Swapping side chains on a minibinder for a YadA-like protein

A tryptophan stood out on a sheet of otherwise mostly smaller side chains in the target, a YadA-like family protein from Providencia stuartii. A 65-residue minibinder laid two helices across that sheet, from the tryptophan to a phenylalanine and a tyrosine. All structures and binding outcomes described here were predicted by computer, not measured.

Target sequence: MEDIYRELEPKMSEIDKNTQQAISHNNLHIYDKIDLADKKYHKKHSENVKKLTVLREDFNKAQSENTAHFSQMEKKISKTTKQAYSGIASVAAMSNIPYAMNTRFSLGAGLGNYRNGNAVAVGAQYQIKENVNLRSSVSWNNSDSAVVGAGVAISW

Starting binder sequence: SKDEIILKAIKKVAALQKKVTKLQAEKDKAEDDEDKEKEINKEIRETAIEILKTEIEAAKELEAA

The two are predicted to dock like this:
């Protein structure tokens, strides 16, 4: 009975030692795989954070540029609208000059208003022949613009 | 003669109106240059005043004739 235990005890110890070495090698391999996966995840996370930061900066820059462009467009629309109203006021001023009839020369002035547009006009009408009249006028408006016009009438 | 006075005025006014049209086109090309726009506006205003002066002078010459 004791001789069997003496023979088996060294073999059981060797199996235990070999089992513990196998577990240790497998544990080291598992920890190495976990470490590699963790490093890969953190690298990808860092890359994604960097991409999101760049995207945010690009978006903010684009938004700032769009806001500036929109403001510039609003100013241009307002200026163009004022110029249109002032041009209409100029035509109103020019078309209301009360030229005299049956004279060789007539000089007149007019005023015009349309919305926030205002204008003054001066003009002359010339009878170059008994049946031929020519007129010419110029207007200045509150958009610092001038409008010019000319016309001819032949009668019979 | 009255005919000569009228024709002289028509010719001068037509030239000045053409100048106004050219100055307005130059102003449109300079839309973002405030100093240039201001200079062109001054020239336009002076040209419009010259048109009025030309017409007043024609009226005075016709009255004297």
């Amino acid at each position: 009975m004791e001789d069997i235990y003496r023979e088996l005890e060294p073999k059981m110890s060797e199996i235990d030692k070999n089992t513990q070495q196998a577990i240790s090698h497998n544990n080291l391999h598992i920890y190495d795989k976990i470490d590699l996966a963790d490093k890969k995840y953190h690298k990808k996370h860092s890359e994604n954070v960097k991409k999101l930061t760049v995207l945010r900066e690009d978006f903010n820059k684009a938004q700032s540029e769009n806001t500036a462009h929109f403001s510039q467009m609003e100013k241009k629309i307002s200026k163009t609208t004022k110029q249109a109203y002032s041009g209409i006021a100029s035509v109103a001023a020019m078309s209301n000059i009360p030229y005299a009839m049956n004279t060789r020369f007539s000089l007149g002035a007019g005023l015009g208003n349309y919305r926030n547009g205002n204008a003054v006009a001066v003009g002359a009408q010339y009878q170059i022949k008994e049946n031929v009249n020519l007129r010419s006028s110029v207007s200045w408006n509150n958009s610092d613009s001038a409008v010019v016009g000319a016309g001819v009438a032949i009668s019979w | 003669s009255k005919d000569e006075i009228i024709l002289k005025a028509i010719k001068k006014v037509a030239a000045l109106q053409k100048k106004v049209t050219k100055l307005q086109a130059e102003k449109d090309k300079a839309e973002d240059d405030e100093d240039k726009e201001k200079e062109i506006n001054k020239e336009i205003r002076e040209t419009a005043i010259e048109i009025l002066k030309t017409e007043i002078e024609a009226a005075k010459e016709l009255e004297a004739a």

The binder's first helix met the target's Tyr126, Leu134 and Val148 and hydrogen-bonded to the target backbone. Its second helix covered the target's Trp140, Val138, Val122, Leu107 and Phe105. Each mutant was made from the best design so far, the incumbent, and compared with it. Throughout, residues numbered up to 65 are the binder's, and higher numbers are the target's.

The first mutant, Gln17→Tyr/Lys27→Glu, ranked worse than the starting design. On the first helix, Gln17 had hydrogen-bonded to the target's Ser136 and the backbone of Ser137 and Gly149, while Lys27 had bonded to the backbone of Asp144. The mutant could not be placed reliably. A bulky ring may have disturbed the glutamine's network, or the new acid may have repelled Asp144.

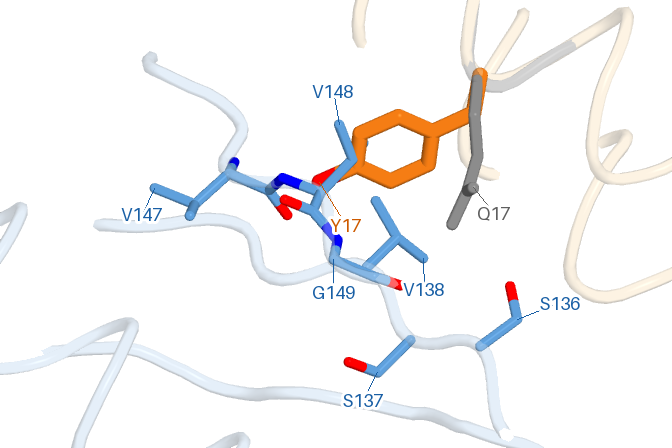
Gln17→Tyr overlaid on the earlier pose, with the old side chain gray, the new one orange, and target residues including Ser136, Ser137 and Gly149 blue. Each close-up shows one of several predicted models, with close polar atoms joined by dashes; the text counts only contacts that most of the models share.

Ile10→Asp underperformed in silico. The isoleucine, on the first helix, had rested against the target's Tyr126 and Leu134, and with aspartate no dependable complex emerged. Burying a carboxylate means stripping away its water, a cost these largely hydrophobic neighbours probably could not repay.

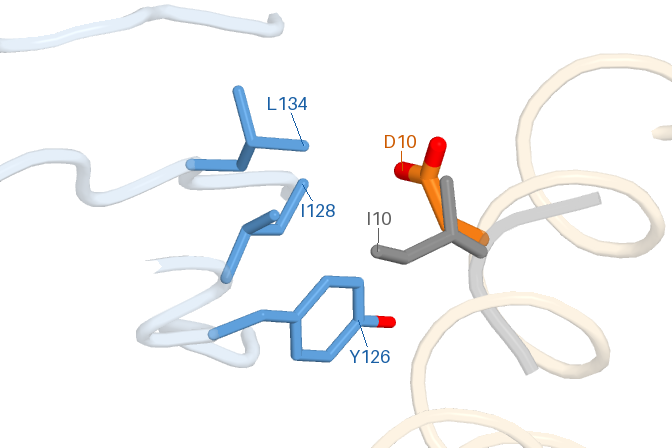
Ile10→Asp beside the target's Tyr126, Ile128 and Leu134.

With Gln17→Asn/Leu52→Arg, the design ranked far worse, and its position on the target became uncertain. Asparagine kept the amide but was a carbon shorter, perhaps too short for Gln17's hydrogen bonds. On the second helix, arginine put a charge where Leu52 had met the target's nonpolar Val122. Either swap could have been responsible.

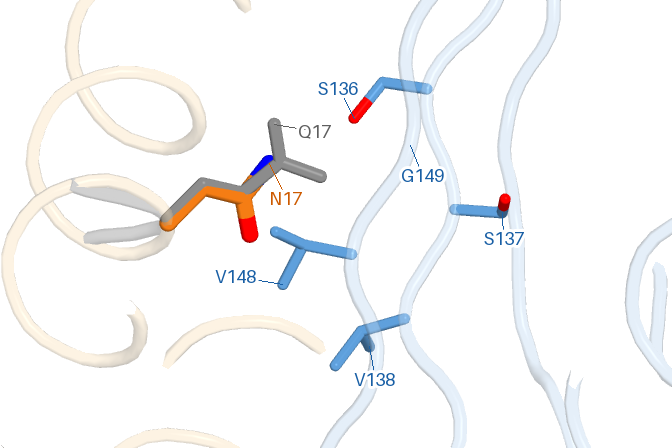
Gln17→Asn superimposed on the earlier pose, near the target's Ser136, Ser137 and Gly149.

Asn41→His/Ala48→Met ranked about level with the incumbent and was not kept. On the second helix, His41 retained the contact with the target's Asp144 and added Trp140. Met48 reached Val138, Trp140 and Ala146, where alanine had only grazed Val138. Losses elsewhere may have offset this: Ile51 left Val138, Gln17 released the Gly149 backbone, and Glu37 lost its salt bridge to the target's Lys79.

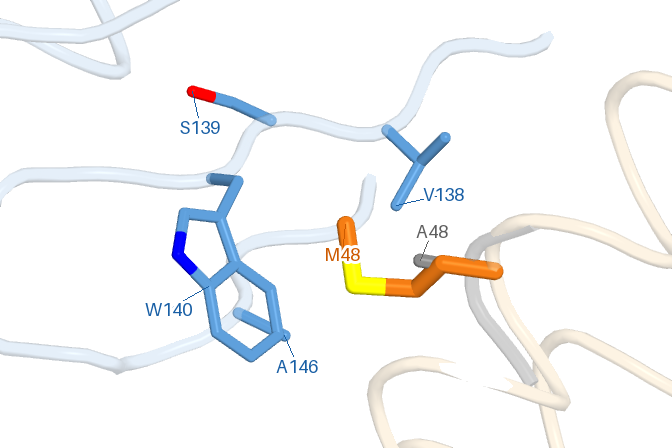
Ala48→Met with the target's Val138, Trp140 and Ala146.

Val20→Ile was predicted to bind more tightly and became the incumbent. Before and after the swap, this first-helix side chain leaned on the target's Val148. Isoleucine preserved valine's branched shape and added one carbon, so it plausibly filled an existing hydrophobic contact more completely.

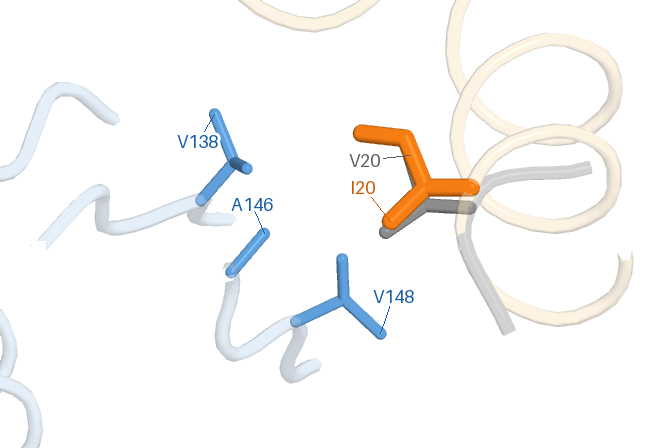
Val20→Ile near the target's Val138, Ala146 and Val148.

Asp3→Leu/Glu55→Lys ranked far below the new incumbent. Asp3, early in the first helix, had formed a salt bridge with the target's Arg104, and Glu55, on the second, had lain against Leu107 and Ala124. No trustworthy arrangement was found for the mutant. Leucine could not replace the salt bridge, and lysine's long, positive side chain may have fitted poorly against the sheet.

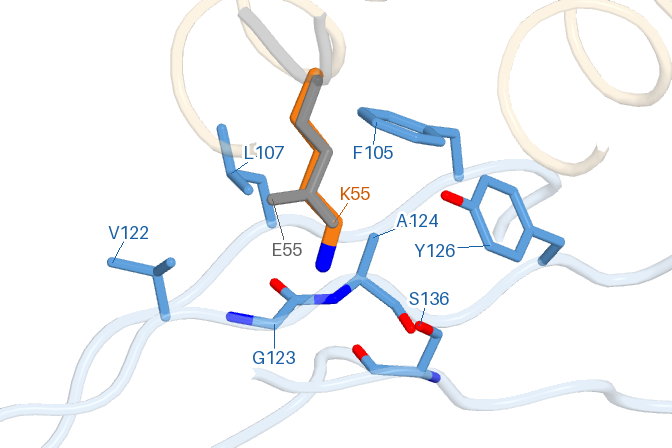
Glu55→Lys overlaid on the earlier pose, among the target's Leu107, Ala124, Tyr126 and Ser136.

Ile6→Leu/Glu55→Gln outperformed the incumbent in silico, and both swaps were carried forward. On the first helix, Leu6 stayed against the target's Tyr126 but traded Arg104 for Phe105. Gln55 kept Leu107 and Ala124, added Gly123, and hydrogen-bonded to the Ser136 backbone. Meanwhile Ala48 settled onto Val138 and Ile44 left Trp140. A neutral amide is easier to bury than a carboxylate and can donate hydrogen bonds, which may have helped, although Leu6 could also have contributed.

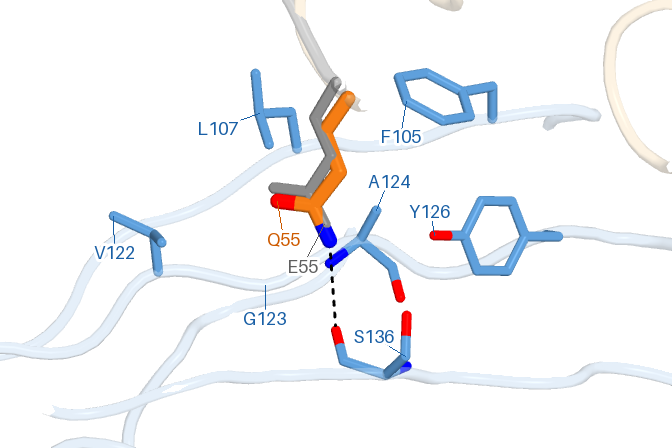
Glu55→Gln with the target's Leu107, Gly123, Ala124 and Ser136.

Weaker binding was predicted for Ile56→Leu/Leu62→Ile. Near the end of the second helix, Leu56 pressed on the target's Leu107, which isoleucine had only brushed, and position 62 still met Phe105. Ala48, however, lost Val138. Moving the branch point of a side chain can alter how a helix sits, but these contacts gave no clear explanation.

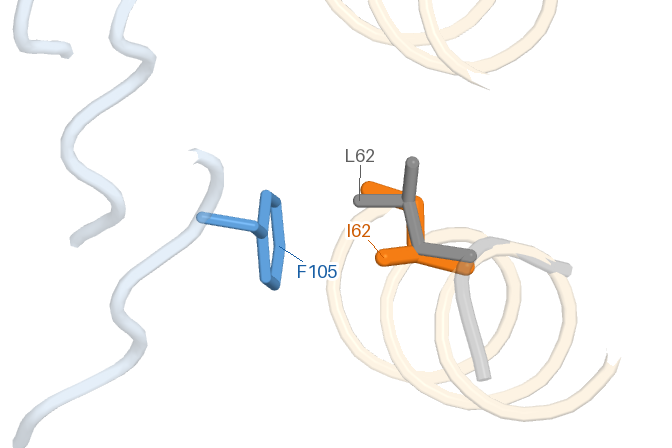
Leu62→Ile beside the target's Phe105.

Lys27→Thr/Arg45→Ile underperformed by a wide margin in silico. The short threonine lost lysine's hydrogen bond to the target's Asp144 backbone and found no lasting partner. On the second helix, Ile45 lay against Trp140, which arginine hardly reached in the incumbent. The added packing apparently could not make up for the missing bond or the loss of positive charge.

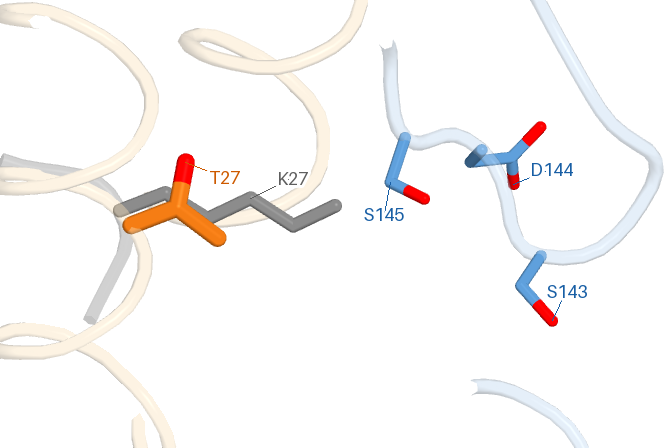
Lys27→Thr near the target's Ser143, Asp144 and Ser145.

The mutant Asp3→Glu/Glu31→Ser ranked far worse. Glu3 preserved the salt bridge to the target's Arg104. In the binder's loop, position 31 merely exchanged a glancing contact with the target's Lys76 for one with Lys79. These small differences did not account for so large a drop.

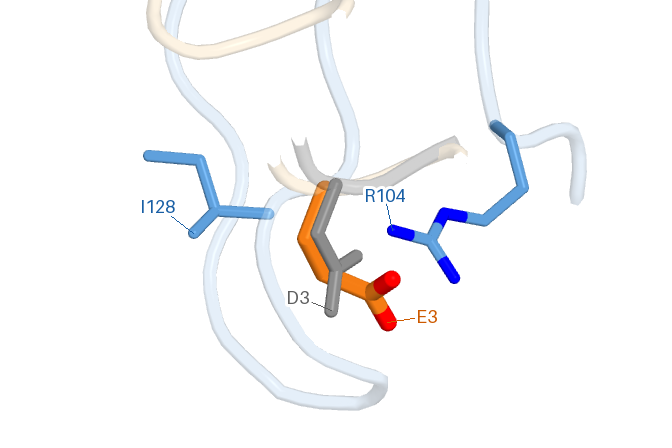
Asp3→Glu with the target's Arg104 and Ile128.

Arg45→Lys/Ala59→Gly ranked better and took over as the incumbent. Lys45 lay against the target's Trp140 more fully than arginine had, while Gly59 gave up most of alanine's contact with Phe105. Ile44 regained Trp140, and Gln55 added hydrogen bonds to the side chains of Tyr126 and Ser136. Lysine's flexible hydrocarbon stem can suit an aromatic ring, and the two swaps together may have let the second helix settle more favourably.

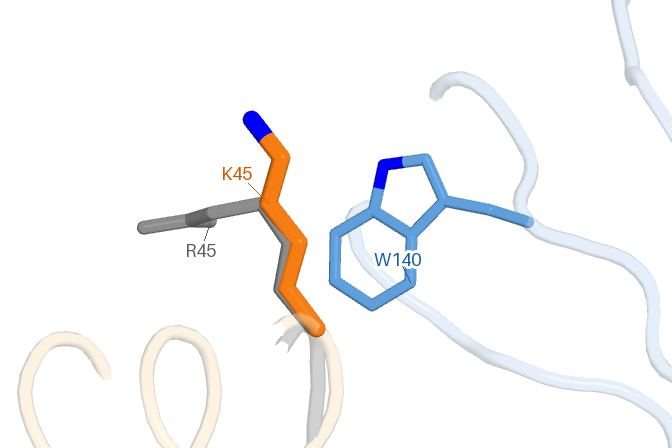
Arg45→Lys beside the target's Trp140.

Ile10→Pro/Lys29→Ala left the ranking essentially unchanged, so the incumbent stayed. Pro10 kept isoleucine's contacts with the target's Tyr126 and Leu134, and position 29 had no stable partner in either form. Leu6 picked up Arg104 and Leu7 picked up Ile128, while Ala48 lost Val138. Proline usually strains a helix, but its nonpolar ring may have suited this patch in a way aspartate had not.

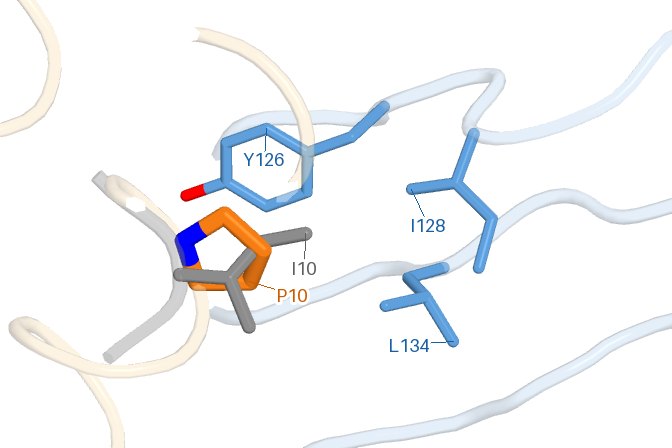
Ile10→Pro near the target's Tyr126, Ile128 and Leu134.

Lys22→Glu made no appreciable difference in silico and was set aside. Neither side chain at this first-helix position engaged the target consistently, which probably explained why even a charge reversal was tolerated.

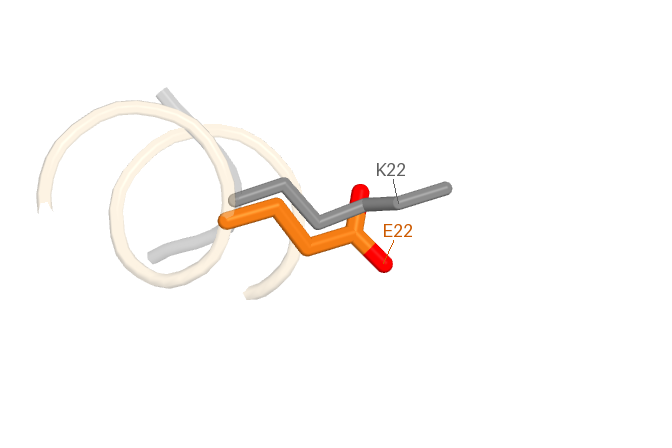
Lys22→Glu, with no target residue near enough to be drawn.

Ala48→Ile ranked on a par with the incumbent and was not adopted. Isoleucine kept the target's Val138 and added Trp140, Asn41 shifted from Asp144 to Trp140, and Leu52 gained Leu107. Gln55, though, lost its contact with Gly123 and its bond to the Ser136 backbone. As in the mutant carrying methionine here, extra bulk seemed to buy local packing at the expense of contacts farther along the helix.

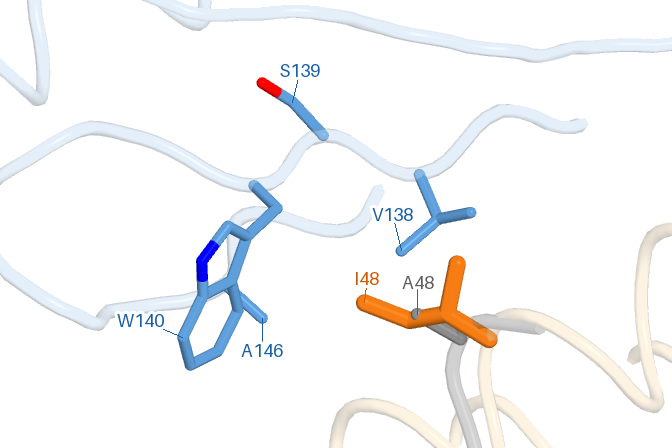
Ala48→Ile with the target's Val138, Trp140 and Ala146.

Glu37→Trp/Gln55→Leu was predicted to bind far more weakly, and no convincing bound structure appeared. Glu37, early in the second helix, had by then only skimmed the target's Lys79, whereas Gln55 had been hydrogen-bonded to Tyr126 and Ser136. Leucine's side chain could make no such bonds and may have left those polar groups unsatisfied, though the large tryptophan could also have interfered.

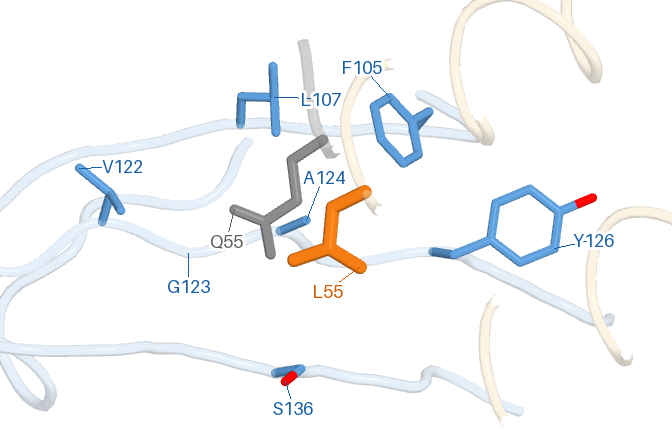
Gln55→Leu among the target's Leu107, Ala124, Tyr126 and Ser136.

For Val13→Pro/Leu52→Val, the ranking was far worse. Position 13 went from light contact with the target's Tyr126 and Ser136 to Tyr126 alone, and the shorter Val52 still reached Val122. New hydrogen bonds joined the Ala9 backbone to Tyr126 and Gln17 to Ser136, but packing was lost between Gln24 and Ala146, Ala48 and Val138, and Gln55 and Gly123. Proline may have distorted the middle of the first helix, and valine, a poorer helix former than leucine, may have unsettled the second.

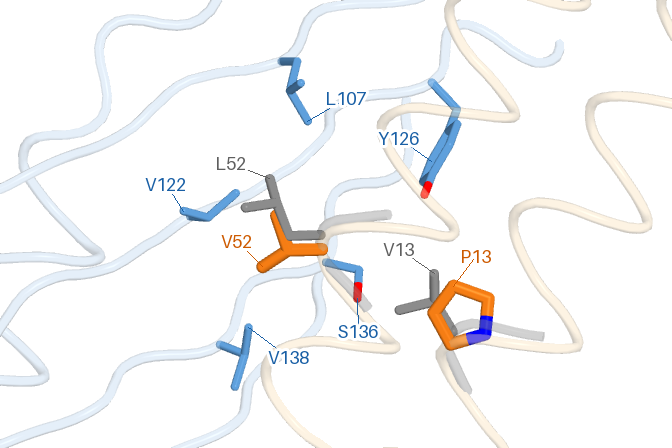
Leu52→Val and Val13→Pro with the target's Leu107, Val122, Tyr126, Ser136 and Val138.

Asn41→Lys/Gln55→Lys underperformed heavily in silico and could not be positioned with confidence. Asn41 had sat against the target's Asp144, a plausible partner for lysine. At position 55, however, lysine replaced an amide that could both donate and accept hydrogen bonds with a charged group that could only donate. Both mutants containing Lys55 fared very poorly, which suggested a mismatch there, although each carried another swap.

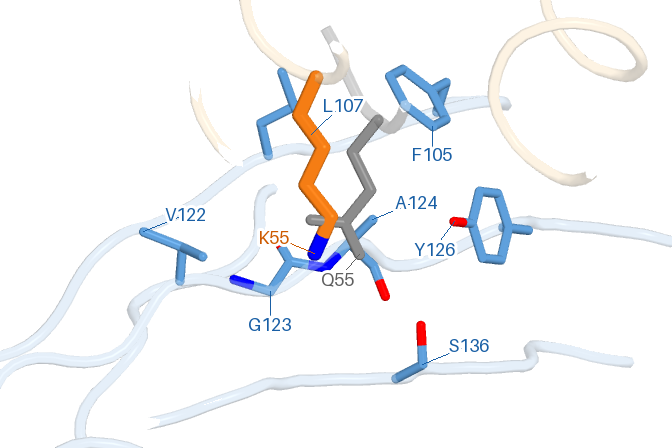
Gln55→Lys near the target's Leu107, Ala124, Tyr126 and Ser136.

Ala48→Ile/Gln55→His ranked worse than the incumbent. Ile48 again added the target's Trp140 to Val138. His55 lay among Phe105, Leu107, Ala124 and Tyr126 and kept the hydrogen bond to Tyr126, but made none to Ser136. Leu6 also lost Phe105, and Gln17 its bond to the Gly149 backbone. Because Ala48→Ile alone had been neutral, histidine was the likelier cause, its rigid ring perhaps unable to bridge Tyr126 and Ser136.

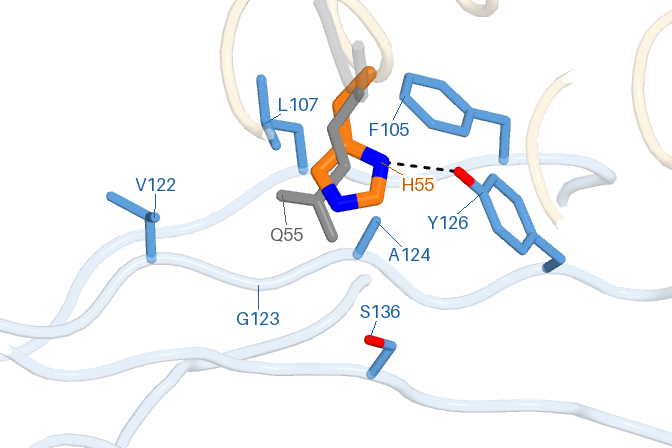
Gln55→His with the target's Phe105, Leu107, Ala124, Tyr126 and Ser136.

The best design overall therefore carried Ile6→Leu/Val20→Ile/Arg45→Lys/Glu55→Gln/Ala59→Gly. It ranked far better than the starting binder, and its interface was predicted with confidence.

Final binder sequence: SKDEILLKAIKKVAALQKKITKLQAEKDKAEDDEDKEKEINKEIKETAIEILKTQIEAGKELEAA

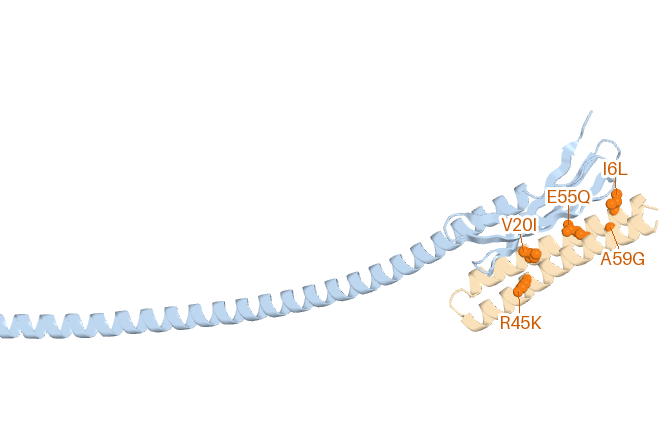
The whole final complex, with the target pale blue, the binder pale orange, and side chains that differ from the start as orange spheres.

Against this target, the predictions favoured medium-sized hydrophobic side chains spread across the sheet. These were Leu6 and Ile10 around the target's Tyr126, Ile20 on Ala146 and Val148, Ile51 on Val138, Leu52 on Val122, and Leu62, helped by Ala58, on Phe105. Ile44 and Lys45 covered Trp140. Only Ile20 showed its benefit as a single swap, since the other gains came in pairs. Alanine sufficed at position 48, where more bulk brought no net advantage.

Within that hydrophobic face, the predictions favoured long polar side chains with specific partners. Gln17, Gln24 and Lys27 reached the target backbone, Asp3 paired with Arg104, and a neutral glutamine at position 55 linked Tyr126 to Ser136. They argued directly against aspartate at position 10. On the less certain evidence of paired swaps, they also favoured leaving Asp3, Gln17, Lys27 and Leu52 in place, keeping proline out of position 13, and avoiding lysine, leucine or histidine at position 55.